A tryptophan in a loop of the target, a GP-PDE domain-containing protein from Eubacteriales, stood out at a site that also offered isoleucines, further aromatic rings and scattered charges. A 70-residue minibinder laid two helices across this surface. The structures and binding outcomes described here were all computed, and none was measured.

Target sequence: MRIWAHRGCSLRFPENTLTAFEAASKIEGLAGIELDVQFTSDKEIVVCHDEKVDRTTDGIGKIQSFSLKELKKLKIAMPDNSFTSIPTIREVLDLLESRLREGLLLNIELKTNIIRYQGLEQKLLAEIERRGLNESIVYSSFWSDSVKLVKEINPAAKTGMLAGILSECMRWAERNNADALHPHISGLDLSPDVLAGKVVRVWNSEPLFPEKPWKQPLELARLSALGVTDVFTNEPERYLQHG

Starting binder sequence: SREEKRRLRRRFEREMDDYTREFRRHYYGRGDDDDDDDDDDDDDEDRRAANEQFEGFLRFQRRAFEQALQ

Folding the sequences together gives this model.
Amino acid sequence: MRIWAHRGCSLRFPENTLTAFEAASKIEGLAGIELDVQFTSDKEIVVCHDEKVDRTTDGIGKIQSFSLKELKKLKIAMPDNSFTSIPTIREVLDLLESRLREGLLLNIELKTNIIRYQGLEQKLLAEIERRGLNESIVYSSFWSDSVKLVKEINPAAKTGMLAGILSECMRWAERNNADALHPHISGLDLSPDVLAGKVVRVWNSEPLFPEKPWKQPLELARLSALGVTDVFTNEPERYLQHG
Amino acid sequence: SREEKRRLRRRFEREMDDYTREFRRHYYGRGDDDDDDDDDDDDDEDRRAANEQFEGFLRFQRRAFEQALQ
Repeated sequence: MRIWAHRGCSLRFPENTLTAFEAASKIEGLAGIELDVQFTSDKEIVVCHDEKVDRTTDGIGKIQSFSLKELKKLKIAMPDNSFTSIPTIREVLDLLESRLREGLLLNIELKTNIIRYQGLEQKLLAEIERRGLNESIVYSSFWSDSVKLVKEINPAAKTGMLAGILSECMRWAERNNADALHPHISGLDLSPDVLAGKVVRVWNSEPLFPEKPWKQPLELARLSALGVTDVFTNEPERYLQHG
Repeated sequence: SREEKRRLRRRFEREMDDYTREFRRHYYGRGDDDDDDDDDDDDDEDRRAANEQFEGFLRFQRRAFEQALQ
């Protein structure tokens, strides 16, 4: 079972922050880190799960309504009573570059299924290409056309098809040649025989509280028996000895 | 508690309504291009795929919410 840090070490630190990613990067045996990207009004790529800043910052409004400069003024509260800001993808790549070149993976979710960010895929892939990090990145989306577009821009890119239900992941992945299936832990509706040889990465976020795990703890042996190969977790430290 | 569950349900329904409005604005806001008959099949197929994925997203969100509420 491969373990991924969902939005970084997001139980200990605020999700999708440089601190959460730095903590994750220090974990021995971690397969990778997962994060979410969106565009600002001036088309800078920033790291945030929600379409609005309201849950995670002291601000109010949609990411797409802020310039990067305005967005950087918003404060994310840290456990030690200091503040940080919403990162750019460039800041995250700068932070993680040495670990990514050593084999750590980064799963970048394109938040394109509710708001259609024109040009997001192209700009992201250009930045990854410029850095020579193509082999370290997995691109994922709930929107199958984003997954398809990533493959059109770079046929060698690794992709994951997100959906709540595994059979829906598989159907869309077959249409768009996605490399991996990213179902919710509650949506495992296919037998392990069908999944033989496939990469299956499960997530377990709550609908109203995306910072909270599903009520039940991860039973890794059971998930493996169901054909799951990878898990995204807010507390990778719990499942790896050096967290 | 029953009151806490009712508050969470009202919040959930508001979030789902917000998702629907935002989806419609971004994927249907171009909605009166019926004057161009030559490209209708491609636009219809894109809208069907977008609708199918969005409807699946909403169904899953509701199912996951009901499970978590129990």

Each mutant was built on the baseline, the best design so far, and compared with it. Mutations were always in the binder, and the residues named as their contacts belong to the target.

The first mutant changed phenylalanine 12 to isoleucine and glutamate 22 to glutamine, both in helix 1. Phe12 had rested on the target's Leu208, while Glu22 had paired with Lys62 and touched Ile114. Relative to the baseline, the mutations seemed to strongly disfavor complex formation in the prediction. No reliable arrangement of the complex emerged, so the loss could not be traced to the missing ring or the missing charge.

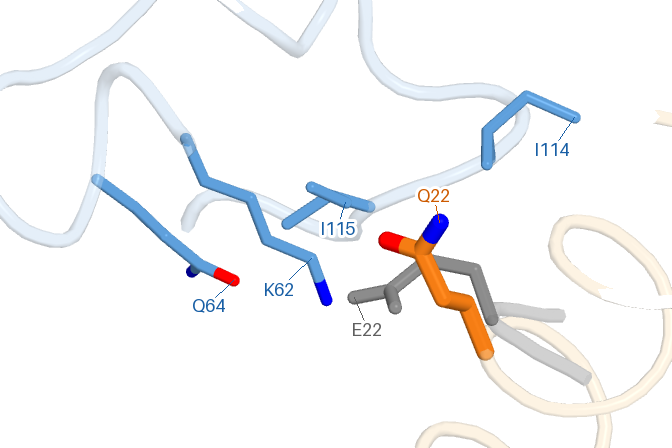
Glutamate 22 to glutamine near Lys62, Ile114 and Ile115, with the old side chain gray, the new one orange and target residues blue. The close-ups each come from a single predicted structure, whose polar contacts are dashed; the text follows the consensus of the predictions, so the two can differ.

Another mutant combined glutamate 22 to tyrosine with glutamine 53 to isoleucine and phenylalanine 60 to tryptophan in helix 2. Glu22 had held Lys62, Gln53 had hydrogen-bonded to Ser144 beside Trp143 and Trp172, and Phe60 had covered Gly164, His184 and Trp203. This variant was predicted to bind far worse. It could not be placed with confidence, perhaps because of lost polar bonds or added bulk.

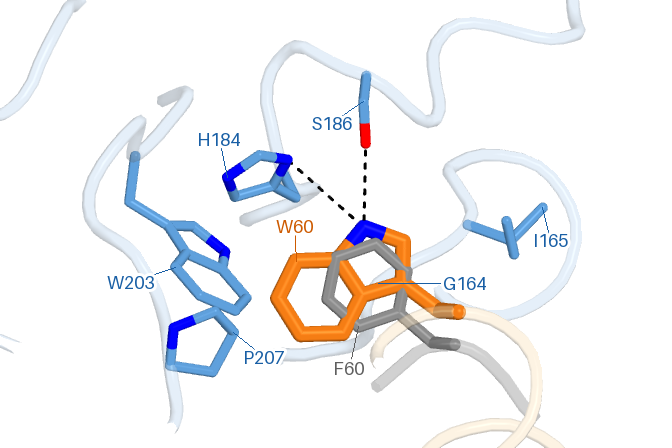
Phenylalanine 60 to tryptophan, with Gly164, His184 and Trp203.

Alanine 64 to leucine altered a residue late in helix 2 that had touched the target's Pro207 and Trp214. By the calculations, the mutation appeared to boost binding, and it entered the baseline. Leu64 reached His184, while the binder's Phe57 gained Phe142 and its Phe60 gained Ile165. The longer side chain probably helped seat this stretch of helix.

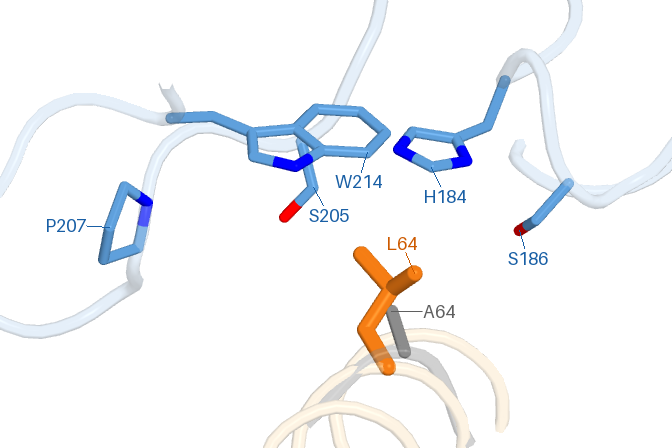
Alanine 64 to leucine, with His184, Pro207 and Trp214.

Phenylalanine 60 to tyrosine added a hydroxyl to the ring now lying against Gly164, Ile165 and His184. With this mutation, the binder's modelled engagement with the target was impaired. Tyr60 kept Gly164 but exchanged Ile165 and His184 for Phe142 and Trp203. Its hydroxyl found no hydrogen bond to the target, suggesting that a polar tip suited this largely nonpolar patch poorly.

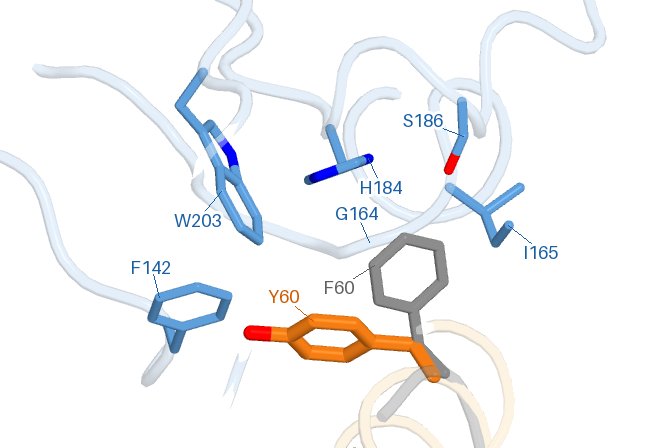
Phenylalanine 60 to tyrosine, with Phe142, Gly164, Ile165, His184 and Trp203.

Glutamate 22 to glutamine and phenylalanine 60 to tyrosine were then joined by phenylalanine 57 to leucine. Glu22 had contacted Lys62, Ile114 and Ile115, Phe60 the Gly164 patch, and Phe57, in helix 2, both Ile114 and Phe142. One would expect this mutant to bind much more weakly than the baseline. The model gave no dependable complex. Tyr60 had been unfavorable alone, but the shares of the other mutations remained unknown.

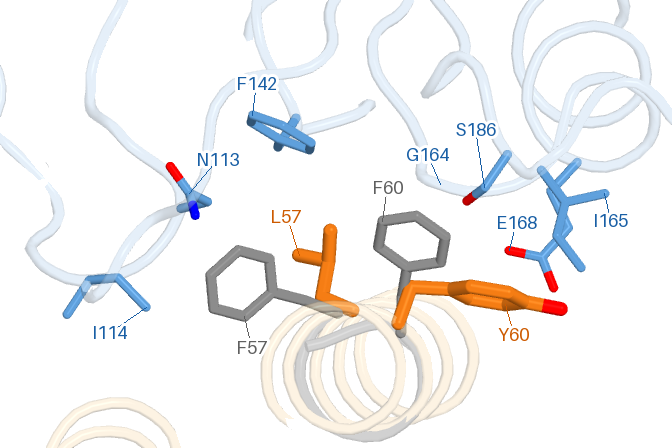
Phenylalanine 60 to tyrosine and phenylalanine 57 to leucine, with Ile114, Phe142, Gly164 and Ile165.

The next mutant changed glutamate 52 to alanine, phenylalanine 54 to tyrosine and phenylalanine 65 to glutamine, all in helix 2. Glu52 had formed a salt bridge with Arg171 and touched Trp172, Phe54 had met Ile114, and Phe65 had met Phe209. Together the mutations seemed to disfavor the computed complex. Ala52 made no lasting contact, Tyr54 stayed on Ile114, and Gln65 lay against Pro207. The binder's Ala49 also left Trp172, so a looser hold around Arg171 and Trp172 was one plausible cause.

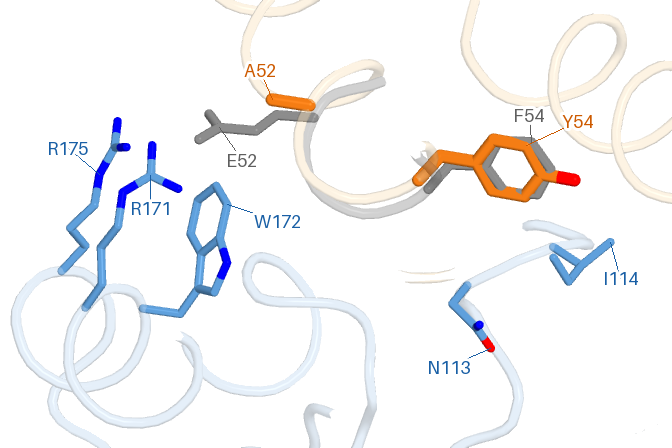
Phenylalanine 54 to tyrosine and glutamate 52 to alanine, with Ile114, Arg171 and Trp172.

Arginine 30 to glutamine, in the connecting loop, was paired with glycine 56 to alanine in helix 2. Neither original residue had touched the target consistently. The variant was predicted to bind better and became the baseline. Gln30 stayed free, Ala56 only grazed Glu168, and the binder's Arg11 gained a hydrogen bond to the Leu208 backbone. These contacts explained little. Alanine may have steadied the helix, since it favors that conformation more than glycine does.

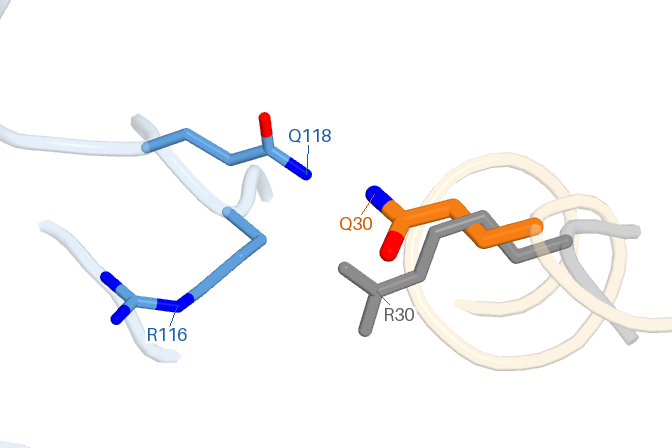
Arginine 30 to glutamine, with the target's Arg116 and Gln118.

Glutamine 53 to tryptophan replaced a residue that lay against Trp143 and Trp172 and hydrogen-bonded to the Ser144 side chain and the backbones of Phe142 and Ser144. In the calculations, this appeared to compromise binding severely, and no credible complex was found. The glutamine amide both donates and accepts hydrogen bonds. A bulky indole probably could neither reproduce them nor fit the space.

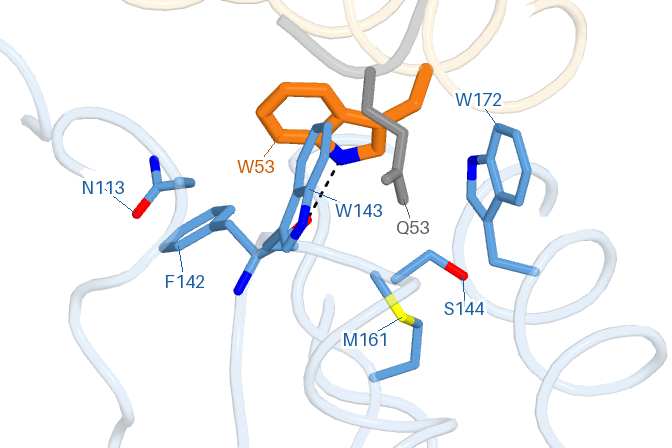
Glutamine 53 to tryptophan, with Phe142, Trp143, Ser144 and Trp172.

Glutamine 53 to histidine came with aspartate 18 to asparagine and glutamate 22 to isoleucine. Gln53 had occupied the Ser144 niche, while Asp18 and Glu22 had formed salt bridges from helix 1 to Lys52 and Lys62. With these mutations, predicted engagement was greatly impaired. Asn18 scarcely reached Lys52, and Ile22 lay on Ile114 and Ile115 without bonding to Lys62. His53 kept the bonds to Ser144 but not the one to Phe142. Releasing both lysines while disturbing the niche may have compounded the cost.

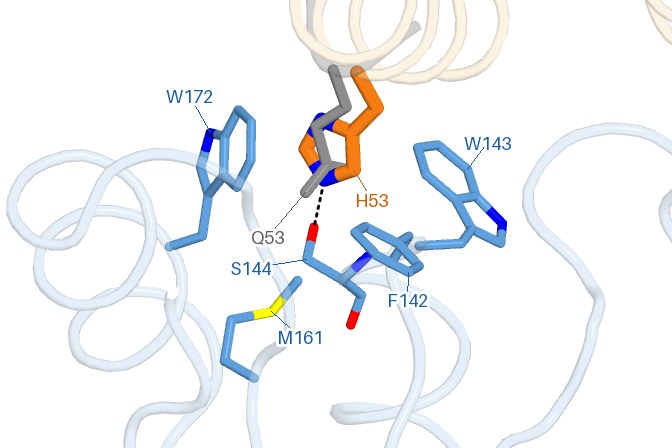
Glutamine 53 to histidine, with Phe142, Trp143, Ser144 and Trp172.

A further mutant changed phenylalanine 57 to tyrosine, phenylalanine 60 to leucine and glutamine 61 to serine. Phe57 had touched Ile114 and Phe142, Phe60 the patch between Gly164 and Trp203, and Gln61 Pro207. One would expect it to bind about as tightly as the baseline, which was retained. Tyr57 added a hydrogen bond to the Pro207 backbone, Leu60 kept most of its patch, and Ser61 touched Pro207 and Leu208. A nonpolar residue at 60 apparently sufficed, although gains and losses may have cancelled.

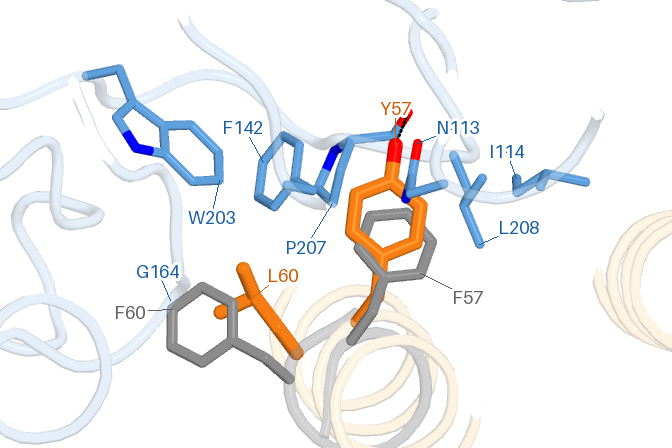
Phenylalanine 60 to leucine and phenylalanine 57 to tyrosine, with Ile114, Phe142, Gly164, Trp203 and Pro207.

Glutamate 22 to threonine and histidine 26 to serine in helix 1 were combined with aspartate 46 to glutamine in helix 2. Glu22 had paired with Lys62, His26 had leaned on Ile115, and Asp46 had sat near the like-charged Asp145. The mutations seemed to favor complex formation in the model, and all were carried forward. Thr22 hydrogen-bonded to Lys62 while touching Ile114 and Ile115, Ser26 bonded to the Arg116 backbone, and Gln46 also bonded to Arg116. Relief of repulsion and a closer fit were both plausible causes. The salt bridge at 22 was evidently dispensable in this setting.

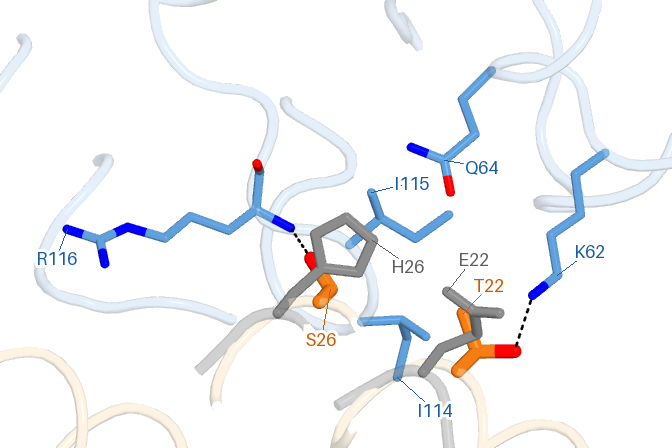
Glutamate 22 to threonine and histidine 26 to serine, with Lys62, Ile114, Ile115 and Arg116.

Phenylalanine 12 to leucine and alanine 49 to threonine altered residues that had rested on Leu208 and Trp172, respectively. This variant was predicted to bind about equally well, and the baseline stood. Leu12 moved to Phe209, and Thr49 stayed on Trp172 while hydrogen-bonding to Trp143. The binder's Arg11 traded its bond to Leu208 for a salt bridge with Glu211, suggesting that this edge allowed several comparable arrangements.

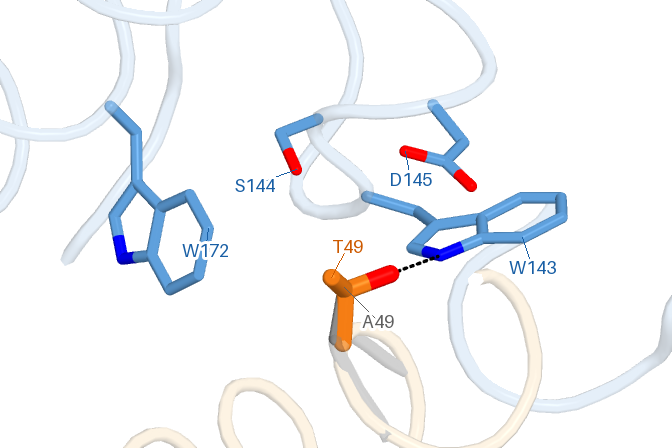
Alanine 49 to threonine, with Trp143 and Trp172.

Helix 1 then received aspartate 18 to leucine, phenylalanine 23 to threonine and tyrosine 27 to serine. Asp18 had paired with Lys52, and Phe23 had covered Ile114. Tyr27 had lain against Arg116 and Trp143 while bonding to the Thr112 backbone. By the calculations, binding appeared badly compromised. Leu18 touched Lys52 without complementing its charge, Thr23 bonded to the Ile114 backbone, and Ser27 lost steady contact. Removing the rings and the salt bridge together probably undermined this helix's grip.

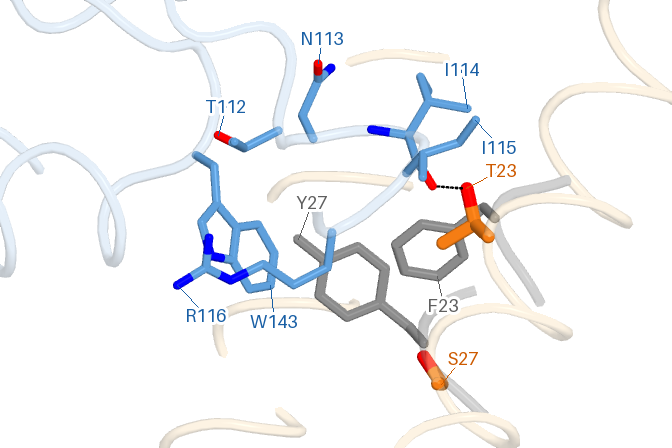
Tyrosine 27 to serine and phenylalanine 23 to threonine, with Thr112, Ile114, Arg116 and Trp143.

Glutamine 61 to tryptophan enlarged a helix 2 residue that had only brushed Pro207. With this mutation, modelled engagement was preserved, and the baseline was unchanged. Trp61 spread over Trp203, Ser205, Glu206 and Pro207, but the binder's Phe57 left Ile114, and its Arg11 and Arg63 lost hydrogen bonds to the target backbone. The new packing may merely have offset those losses.

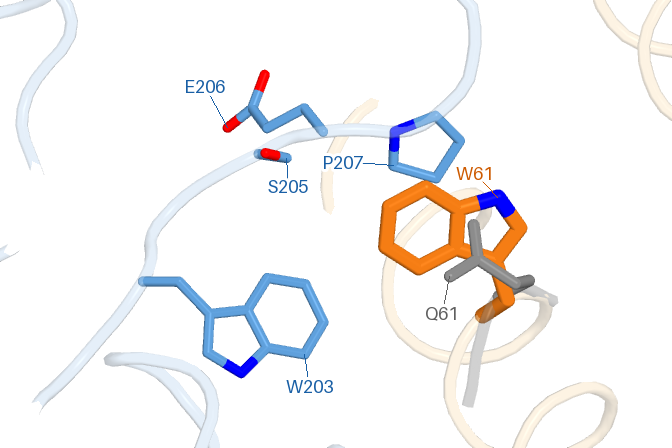
Glutamine 61 to tryptophan, with Trp203, Ser205, Glu206 and Pro207.

Leucine 64 to glutamate placed a charge where the leucine had contacted His184 and Pro207. One would expect this mutant to bind roughly as tightly as the baseline, and it was not adopted. Glu64 kept Pro207 and hydrogen-bonded to Ser186. Since leucine had improved on alanine and glutamate matched leucine, reach perhaps mattered more here than hydrophobicity.

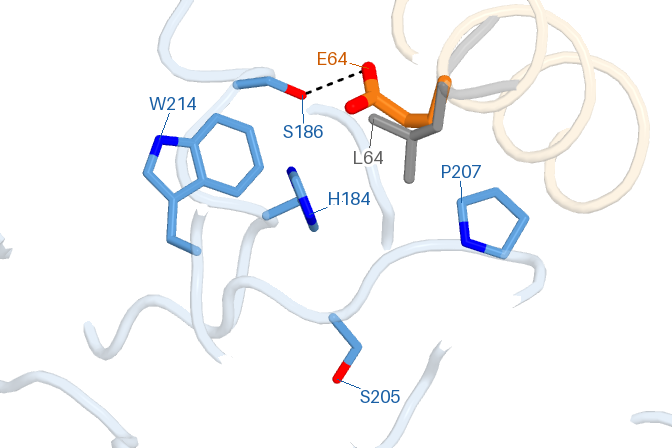
Leucine 64 to glutamate, with His184, Ser186 and Pro207.

Arginine 11 to glutamine accompanied phenylalanine 60 to glutamine. Arg11 had touched Leu208 and bonded to its backbone, while Phe60 had covered Gly164, Ile165, His184 and Trp203. The pair seemed to disfavor the predicted complex and was dropped. Gln11 still touched Leu208 but lost the bond, and Gln60 retained only Gly164. Because neutral mutants had also lost the Arg11 bond, the uncovered patch at 60 was the likelier cause.

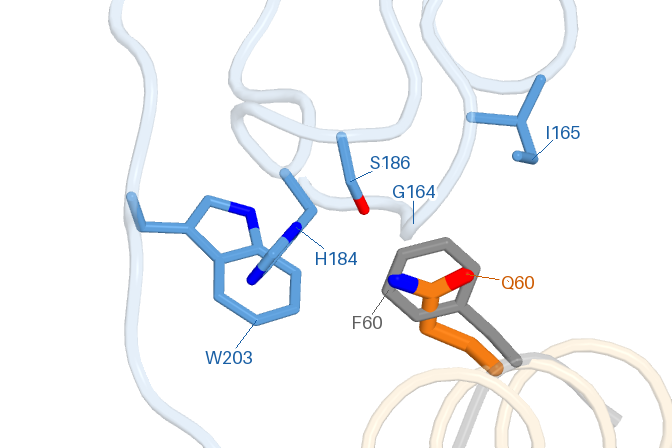
Phenylalanine 60 to glutamine, with Gly164, Ile165, His184 and Trp203.

The best design thus carried Thr22, Ser26, Gln30, Gln46, Ala56 and Leu64. It was predicted to bind far better than the starting binder, through a confidently modelled interface.

Final binder sequence: SREEKRRLRRRFEREMDDYTRTFRRSYYGQGDDDDDDDDDDDDDEQRRAANEQFEAFLRFQRRLFEQALQ

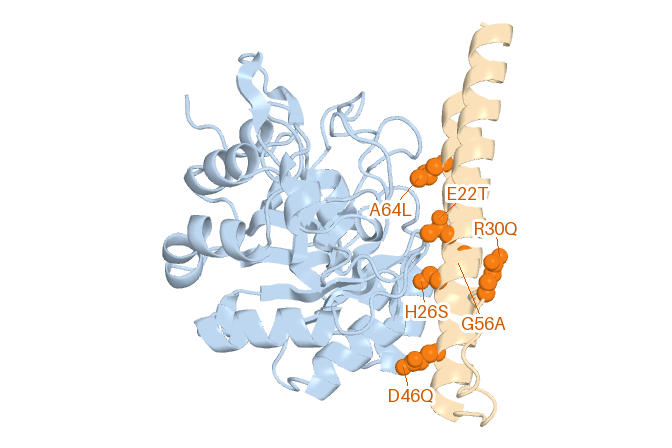
The final complex, with the target pale blue, the binder pale orange and side chains that differ from the start as orange spheres.

The predictions favored a binder that set glutamine at 53 beside the target's Trp143, Ser144 and Trp172, a nonpolar side chain at 60 over Gly164, His184 and Trp203, and a residue longer than alanine at 64. Evidence from combined mutations also supported aromatic rings at 23, 54 and 57 around Ile114, tyrosine at 27 against Arg116 and Trp143, and acids at 18 and 52 facing Lys52 and Arg171. Small hydroxyl-bearing residues at 22 and 26 with a neutral amide at 46 were favored as a group, as were glutamine at 30 and alanine at 56. Positions 12, 49 and 61 tolerated some variation. The predictions argued against tryptophan at 53 and a polar tip at 60 and, less directly, against an acid near Asp145 or stripping helix 1 of its rings and charged partners.